# A minibinder for a DUF7718 family protein

The target is a DUF7718 family protein from Mycobacteriales, possibly one domain of it.

Target sequence: MDDTNSVSLQFNLWHRDGRLVDFVINVRVLAPGGWTDVERFDCCHGHCHLHADNDETAPRSLYRLDDVDDVARAFRKVEPMADKRARIIRDKGA

Starting minibinder: NDITIIMTMERSFNPKDDTLTITVEASRDGKPVSASVVFRASNPPALRSLERGVNELLFRARGGELEDLAPELREIAERLQALAQ

Folding the sequences together gives this model.
């Protein structure tokens, strides 16, 4: 019997004028107190960031966002990264 | 015309209940207008097609077709459900 974690991805996508202008992706695991955020990808201060272990003190900048079209480009790259992270976390729960 | 569309998606990686839930809300000038649609899909390998569906909704909303949002959202939900089969 395989033991796997219950893992979920939460995406929040903001669109204005037919364009993706912002996003947040949370990677969450089910823990005894409920769902817990363990990683986050977001857009802040002109960059797309990864917050590993939800650590606000050392976010890793992944992509610079110089115009509105950069947000959609970053999302297309980050969404598969988030998916891969979720699957790795699910598979390591035993 | 200040139209914003917010999409919230939840994807579960539980082998017995692998689901994708989508909620779409539109607002004009900060006030909600019509449609919150909840779509549940099992086996969602078609996550990239969701971006196309959302872009179509944003195009119609930007064109001032807000009264048509509910039929369009319903059609998108049906397509996503079919892909999840």
């Amino acid at each position: 019997m395989d033991d796997t974690n219950s893992v979920s991805l939460q995406f929040n996508l903001w669109h204005r004028d037919g364009r993706l202008v912002d996003f947040v992706i949370n990677v969450r695991v089910l823990a005894p107190g409920g769902w817990t955020d363990v990683e986050r990808f977001d857009c802040c201060h002109g960059h797309c960031h990864l917050h590993a272990d939800n650590d606000e003190t050392a976010p890793r900048s992944l992509y610079r966002l110089d115009d509105v079209d950069d947000v959609a480009r970053a999302f297309r790259k980050v969404e598969p990264m988030a998916d891969k992270r979720a699957r790795i976390i699910r598979d390591k729960g035993a | 015309n200040d139209i914003t569309i917010i999409m919230t998606m939840e994807r579960s990686f539980n082998p017995k209940d692998d689901t994708l839930t989508i909620t779409v809300e539109a607002s004009r000038d900060g006030k909600p207008v019509s449609a919150s649609v909840v779509f549940r899909a099992s086996n969602p390998p078609a996550l990239r097609s969701l971006e196309r569906g959302v872009n179509e909704l944003l195009f119609r909303a930007r064109g001032g077709e807000l009264e048509d949002l509910a039929p369009e959202l319903r059609e998108i939900a049906e397509r996503l459900q079919a892909l999840a089969q």

All structures and outcomes here were predicted by computer, and none was measured in a laboratory.

## The binder's first strand

The first candidate carried T8D, R11D and P15F, and its modelled interaction was weaker than that of the starting sequence, the initial working design. No reliable binding pose emerged. Binder T8 had hydrogen-bonded to target N12, while P15 only grazed the target. Binder R11 had paired its backbone with target L9 and formed a salt bridge with target D83, although it also lay near the positive R87. An aspartate there could repel D83, but its effect could not be separated from the other edits.

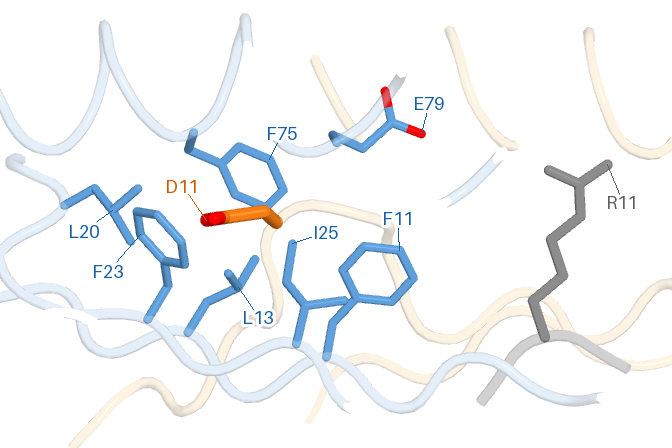
R11D, laid onto the earlier pose, with target residues including F11, F75 and E79; in close-ups the old side chain is gray, the new one orange and the target's residues blue. Here and below, any dashes link polar atoms that lie close in one sampled model; the text goes by what most predictions agree on, which may be fewer bonds.

With D2I, M7L and R11M, the modelled interaction also weakened, and the binder had no dependable placement. Binder D2 had scarcely reached target R16, and M7 had paired with target L13 through its backbone, which leucine could also do. Methionine at position 11 kept a long side chain without the charge, so losing the bridge to target D83 was a plausible cause.

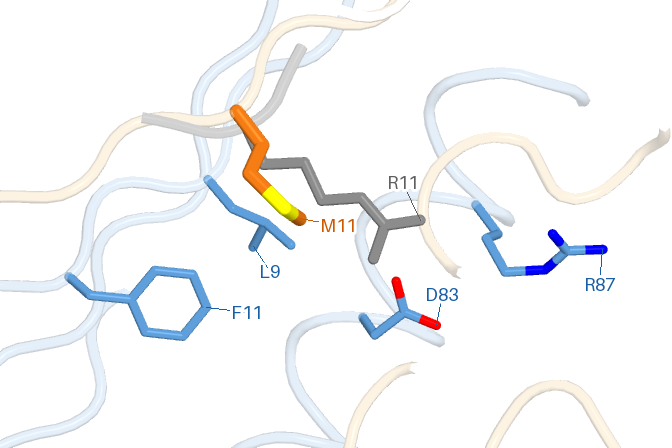
R11M with target L9, F11, D83 and R87.

M9F, E10D, P15I and L58I together weakened the modelled interaction and left the pose uncertain. Binder M9 had packed against target F11, where a rigid ring might fit less easily. Binder E10 had hydrogen-bonded to target Q10 and bridged to R28, and aspartate offered the same charge with less reach. Binder P15 and L58 had made only glancing contacts.

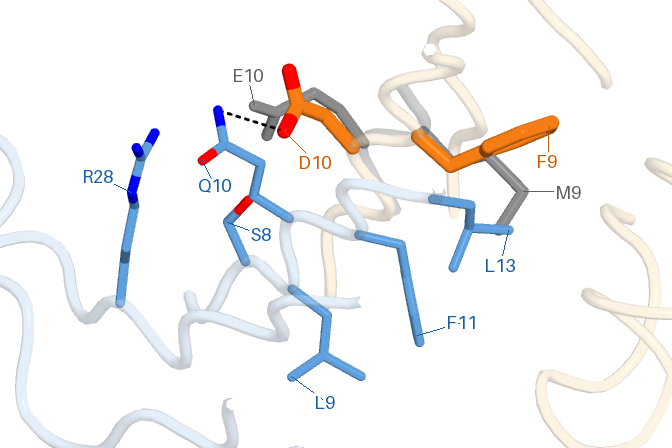
M9F and E10D with target Q10, F11, R28 and neighbouring residues.

The next candidate combined I5L, I6P, E10D and F39L. Its modelled interaction was much weaker, with no trustworthy pose. Binder I5 had paired with target H15 and I6 had rested on target W14, whereas F39 had no steady contact. Proline lacks a backbone amide hydrogen and fits poorly within a strand, so I6P may have disrupted the pairing, alongside any cost of shortening E10.

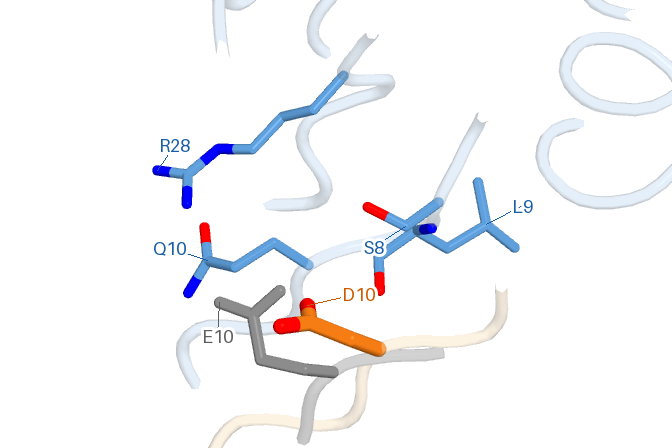
E10D with target S8, L9, Q10 and R28.

I3E, I6V and F13K gave a weaker modelled interaction and another unresolved pose. Binder F13 had lain against target V7, L9, D83, A86 and R87, and lysine would have put a charge into that partly nonpolar patch. Valine at position 6 offered target W14 less surface, while I3 had been only lightly engaged. The starting sequence remained the working design.

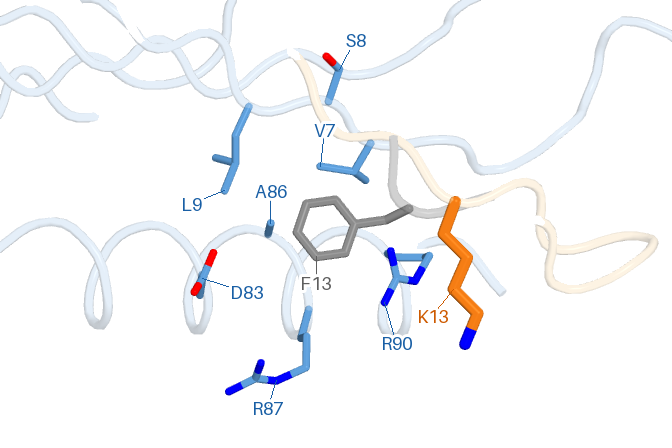
F13K with target V7, L9, D83, A86, R87 and nearby residues.

## The ends of the strand and the loops

D2E, T4D, S42P and F59I made the modelled interaction much stronger, and this candidate became the working design. Binder T4 had hydrogen-bonded to target R16. In a shifted pose, D4 packed against R16, paired with the backbone of target H15 and hydrogen-bonded to the backbone of target D17, despite their like charges. Binder N1 and I3 also settled against target residues 14 to 16, while packing by binder M9 and F13 was partly lost.

Binder E2 still only brushed target R16, P42 grazed target M1, and I59, like the phenylalanine before it, had no steady contact. Better anchoring of the strand's beginning was a reasonable explanation, although no edit was tested alone.

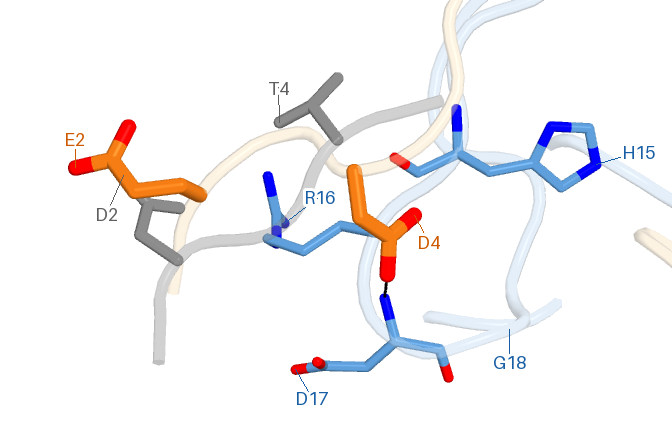
T4D and D2E with target H15, R16, D17 and G18.

Adding S12P, D18N and P44H weakened the modelled interaction sharply, and no convincing pose remained. Binder D18 and P44 had both contacted target M1, and S12 had lightly touched target V7 and S8. As at position 6, a proline within the first strand may have distorted the backbone needed for pairing.

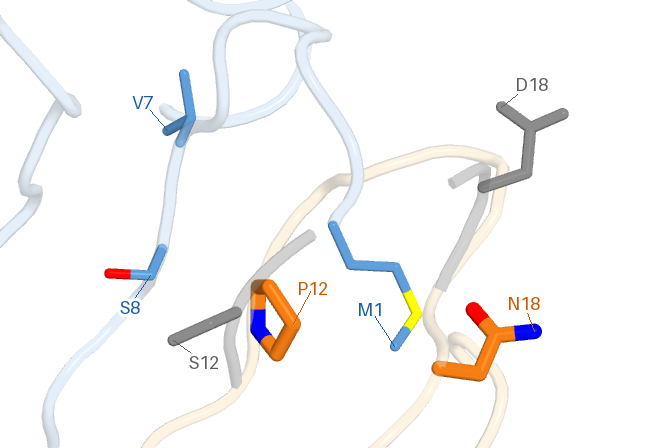
S12P and D18N with target M1, V7 and S8.

A candidate with E2K, I3V, N14G and A61M had a much weaker modelled interaction and a shifted pose. Binder I3 had packed on target W14 and H15, but the smaller valine only skimmed H15 and R16. Binder K2 made no steady contact, position 14 stayed peripheral, and M61 lacked the backbone hydrogen bond that A61 had made to target H15. Binder D4 also stopped packing on target R16, suggesting that this end of the strand had loosened.

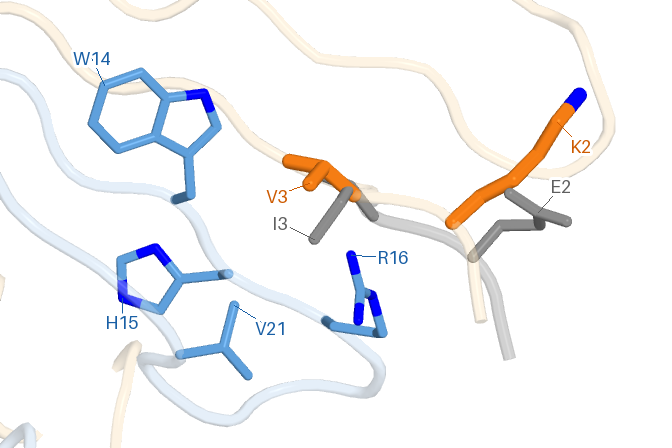
I3V and E2K with target W14, H15, R16 and V21.

## Where the strand and helix meet the target

The modelled interaction became far weaker with I6Y, R11L, F13Y and L58M, and the pose moved. Binder Y6 stayed on target W14 and added a hydrogen bond to N12. Binder L11 kept its backbone pairing and packed on target F11, but could not bridge to D83. Binder Y13 retained contacts with target V7 and R90 while losing those with M1 and S6, and M58 lost leucine's packing on target F11 and E79. The new contacts apparently did not make up for these losses.

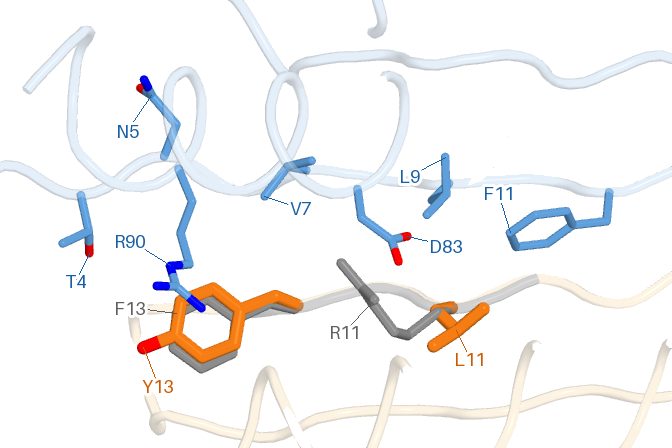
F13Y and R11L with target V7, L9, F11, D83, R90 and nearby residues.

E10F, F13N, L47N and L58F greatly weakened the modelled interaction, leaving no credible pose. Phenylalanine could not supply the side-chain hydrogen bond from binder E10 to target S8. Binder F13 and L47 had both packed on target M1 and R90, and small, polar asparagines would cover them less well. A ring at binder position 58 may also have crowded target F11 and E79.

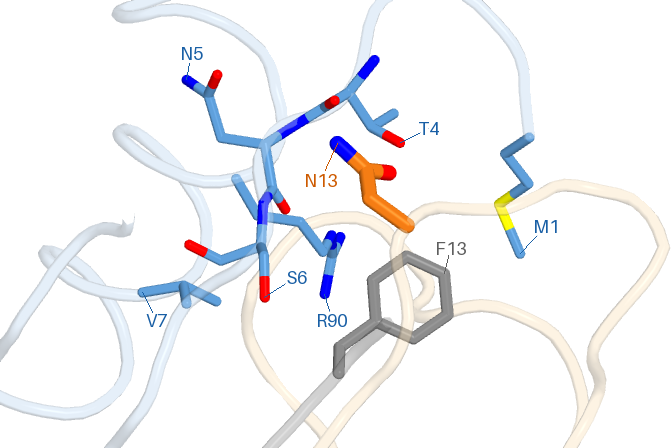
F13N, laid onto the earlier pose, with target M1, S6, V7, R90 and nearby residues.

Next came I3V, M7F and R48E, for which the modelled interaction was much weaker. Binder V3 kept target W14 but lost H15, while F7 preserved methionine's pairing and packing with target L13. On the binder's helix, R48 had bridged to target D83, whereas E48 made no steady contact. Reversing the charge opposite an acidic residue probably contributed, together with the reduced packing at position 3.

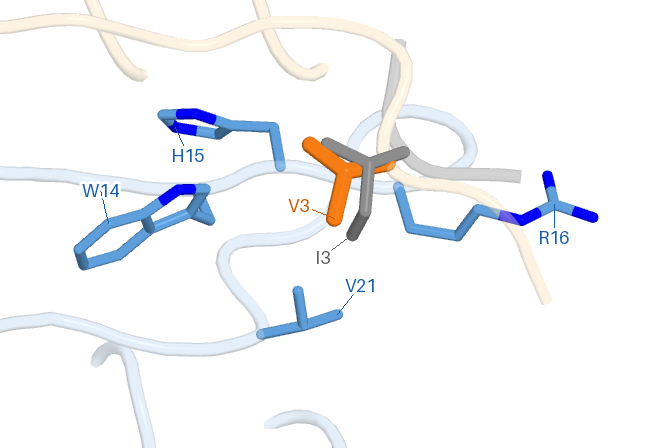
I3V with target W14, H15, R16 and V21.

P44E, R52D and A61P strengthened the modelled interaction, and all three were carried into the working design. The pose shifted, and position 44 exchanged packing on target M1 for a salt bridge with target R87. Binder M7, M9 and R11 gained packing on target H15, F11 and L9, respectively, although F13 lost its backbone pairing with target V7.

The other two edits looked less helpful locally. Binder D52 lay near the like-charged target E79, where R52 had made no steady contact, and P61 gave up a hydrogen bond to target H15 and merely brushed G18. The new bridge and closer strand packing may have outweighed these costs.

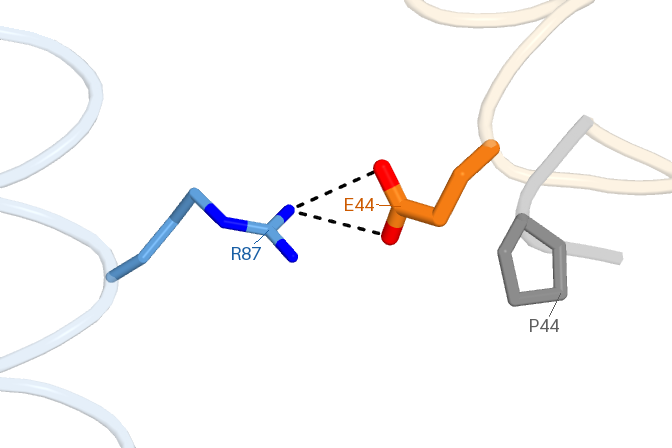
P44E with target R87, the old binder laid onto the new pose.

## Side chains along the paired strand

D4P, F13Y, R48K and E56K produced a far weaker modelled interaction. Binder P4 barely reached target H15, losing aspartate's contacts from H15 to D17, and the neighbouring I3 and I5 lost packing too. Binder Y13 regained pairing with target V7. On the helix, K48 did not reproduce arginine's bridges to target E79 and D83 despite keeping the charge, and K56 lost glutamate's bridge to target R76. Damage to both strand and helix contacts probably explained the size of the drop.

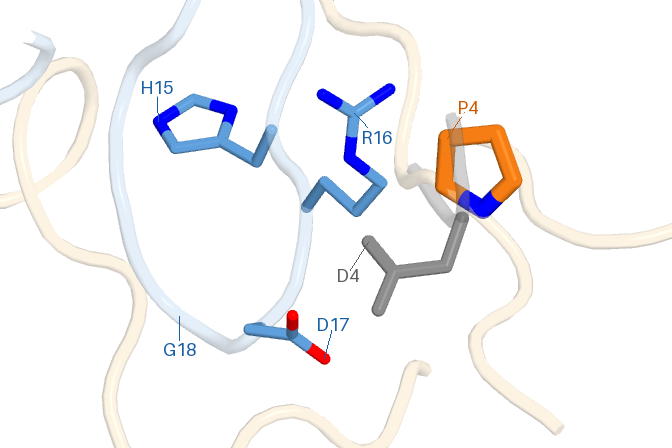
D4P with target H15, R16, D17 and G18.

The candidate bearing I3V, S12I, K16R and E51Q weakened the modelled interaction. Binder I3 had covered target W14, H15 and R16, but valine reached only W14. Binder I12 packed less on target S8 than serine had, and position 16 remained marginal. Binder Q51 replaced a like-charge approach to target D83 with a hydrogen bond to R87, and F13 gained contacts, yet these seemingly did not compensate.

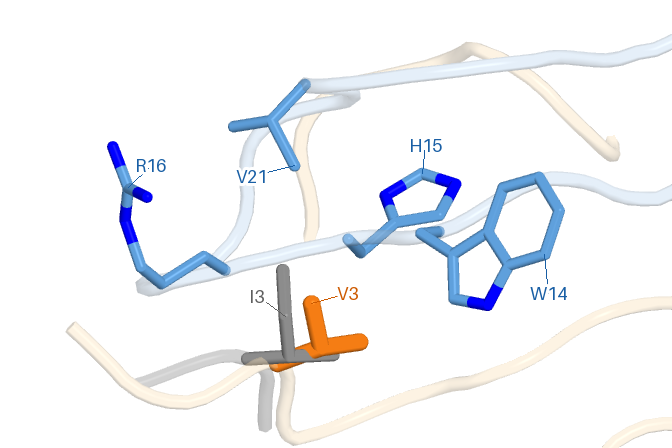
I3V with target W14, H15, R16 and V21.

E2P, S12T and F13Y left the modelled interaction essentially unchanged, so the working design was kept. Position 2 still only grazed target R16. Binder T12 hydrogen-bonded to target S8 and packed on W35, while Y13 paired with target V7 and packed on R90. Extra contacts thus brought no clear gain. Tyrosine's tolerance here also suggested that the earlier candidates containing F13Y had suffered mainly from their other edits.

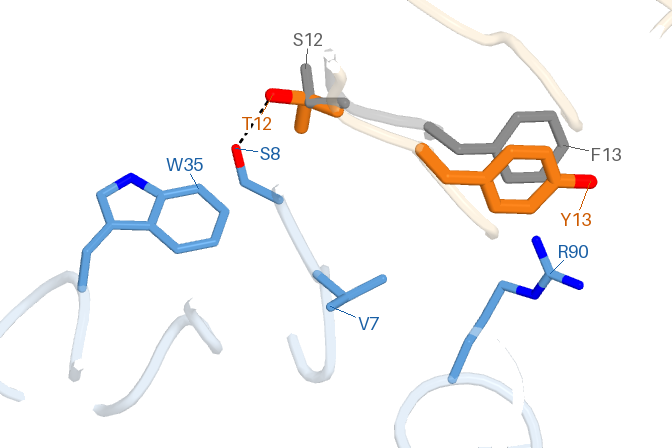
F13Y and S12T with target V7, S8, W35 and R90.

With I5L, M9L and L20A, the modelled interaction was much weaker. Binder L5 and L9 kept their predecessors' pairing and packing with target H15 and F11, and binder position 20 had no steady target contact before or after. The contacts did not explain the result. Shrinking L20 might have disturbed the binder's own fold, but that remained conjecture.

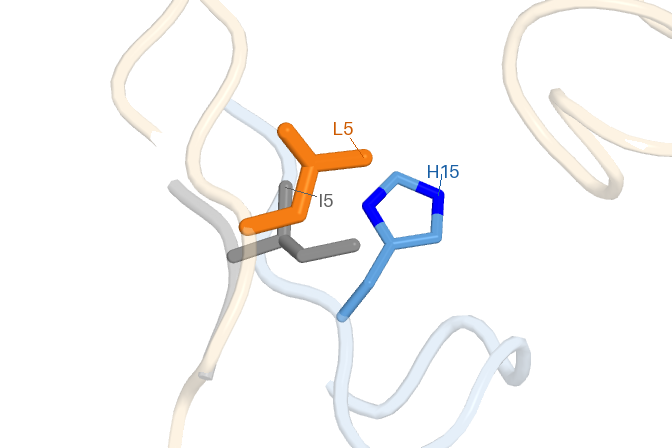
I5L with target H15.

## What the target wants from a binder

The best design carried D2E, T4D, S42P, P44E, R52D, F59I and A61P. Its interface was confidently predicted, and its modelled interaction was much stronger than at the start.

Final sequence: NEIDIIMTMERSFNPKDDTLTITVEASRDGKPVSASVVFRAPNEPALRSLEDGVNELLIRPRGGELEDLAPELREIAERLQALAQ

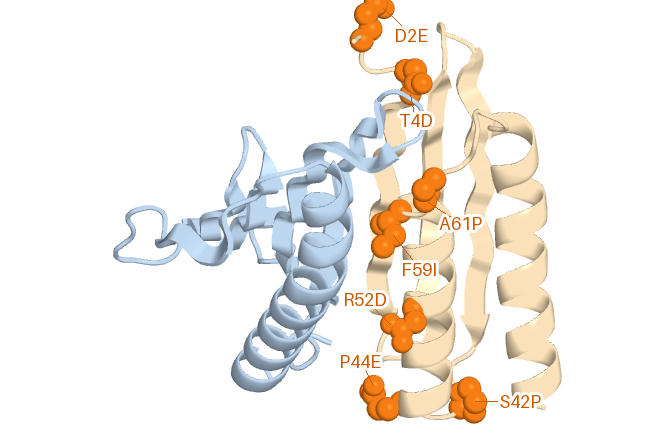
The final complex, with the target pale blue, the binder pale orange and the side chains that differ from the start as orange spheres.

The predictions favored a binder strand paired with the target's backbone from L9 to H15, through binder positions 4, 5, 7, 9 and 11. Nonpolar side chains covered this stretch: binder I3 and I6 on target W14, I5 on H15, M7 on L13 and M9 on F11. Binder D4 held the strand's beginning against target H15 to D17. Position 13 appeared to accept either phenylalanine or tyrosine.

Along the target's helices, the predictions favored complementary charges: binder R11 and R48 facing target E79 and D83, E44 facing R87, and E56 facing R76. Binder N55 hydrogen-bonded to target E79, while L58 supplied nonpolar packing on target L13, and I59 on target L20, F75 and R76.

The modelled interaction was weaker in every candidate that put proline at binder position 4, 6 or 12, replaced R11 or R48, changed I3 or L58, or put lysine or asparagine at 13. Those edits always came with others, so the predictions favored avoiding them without establishing the cost of each.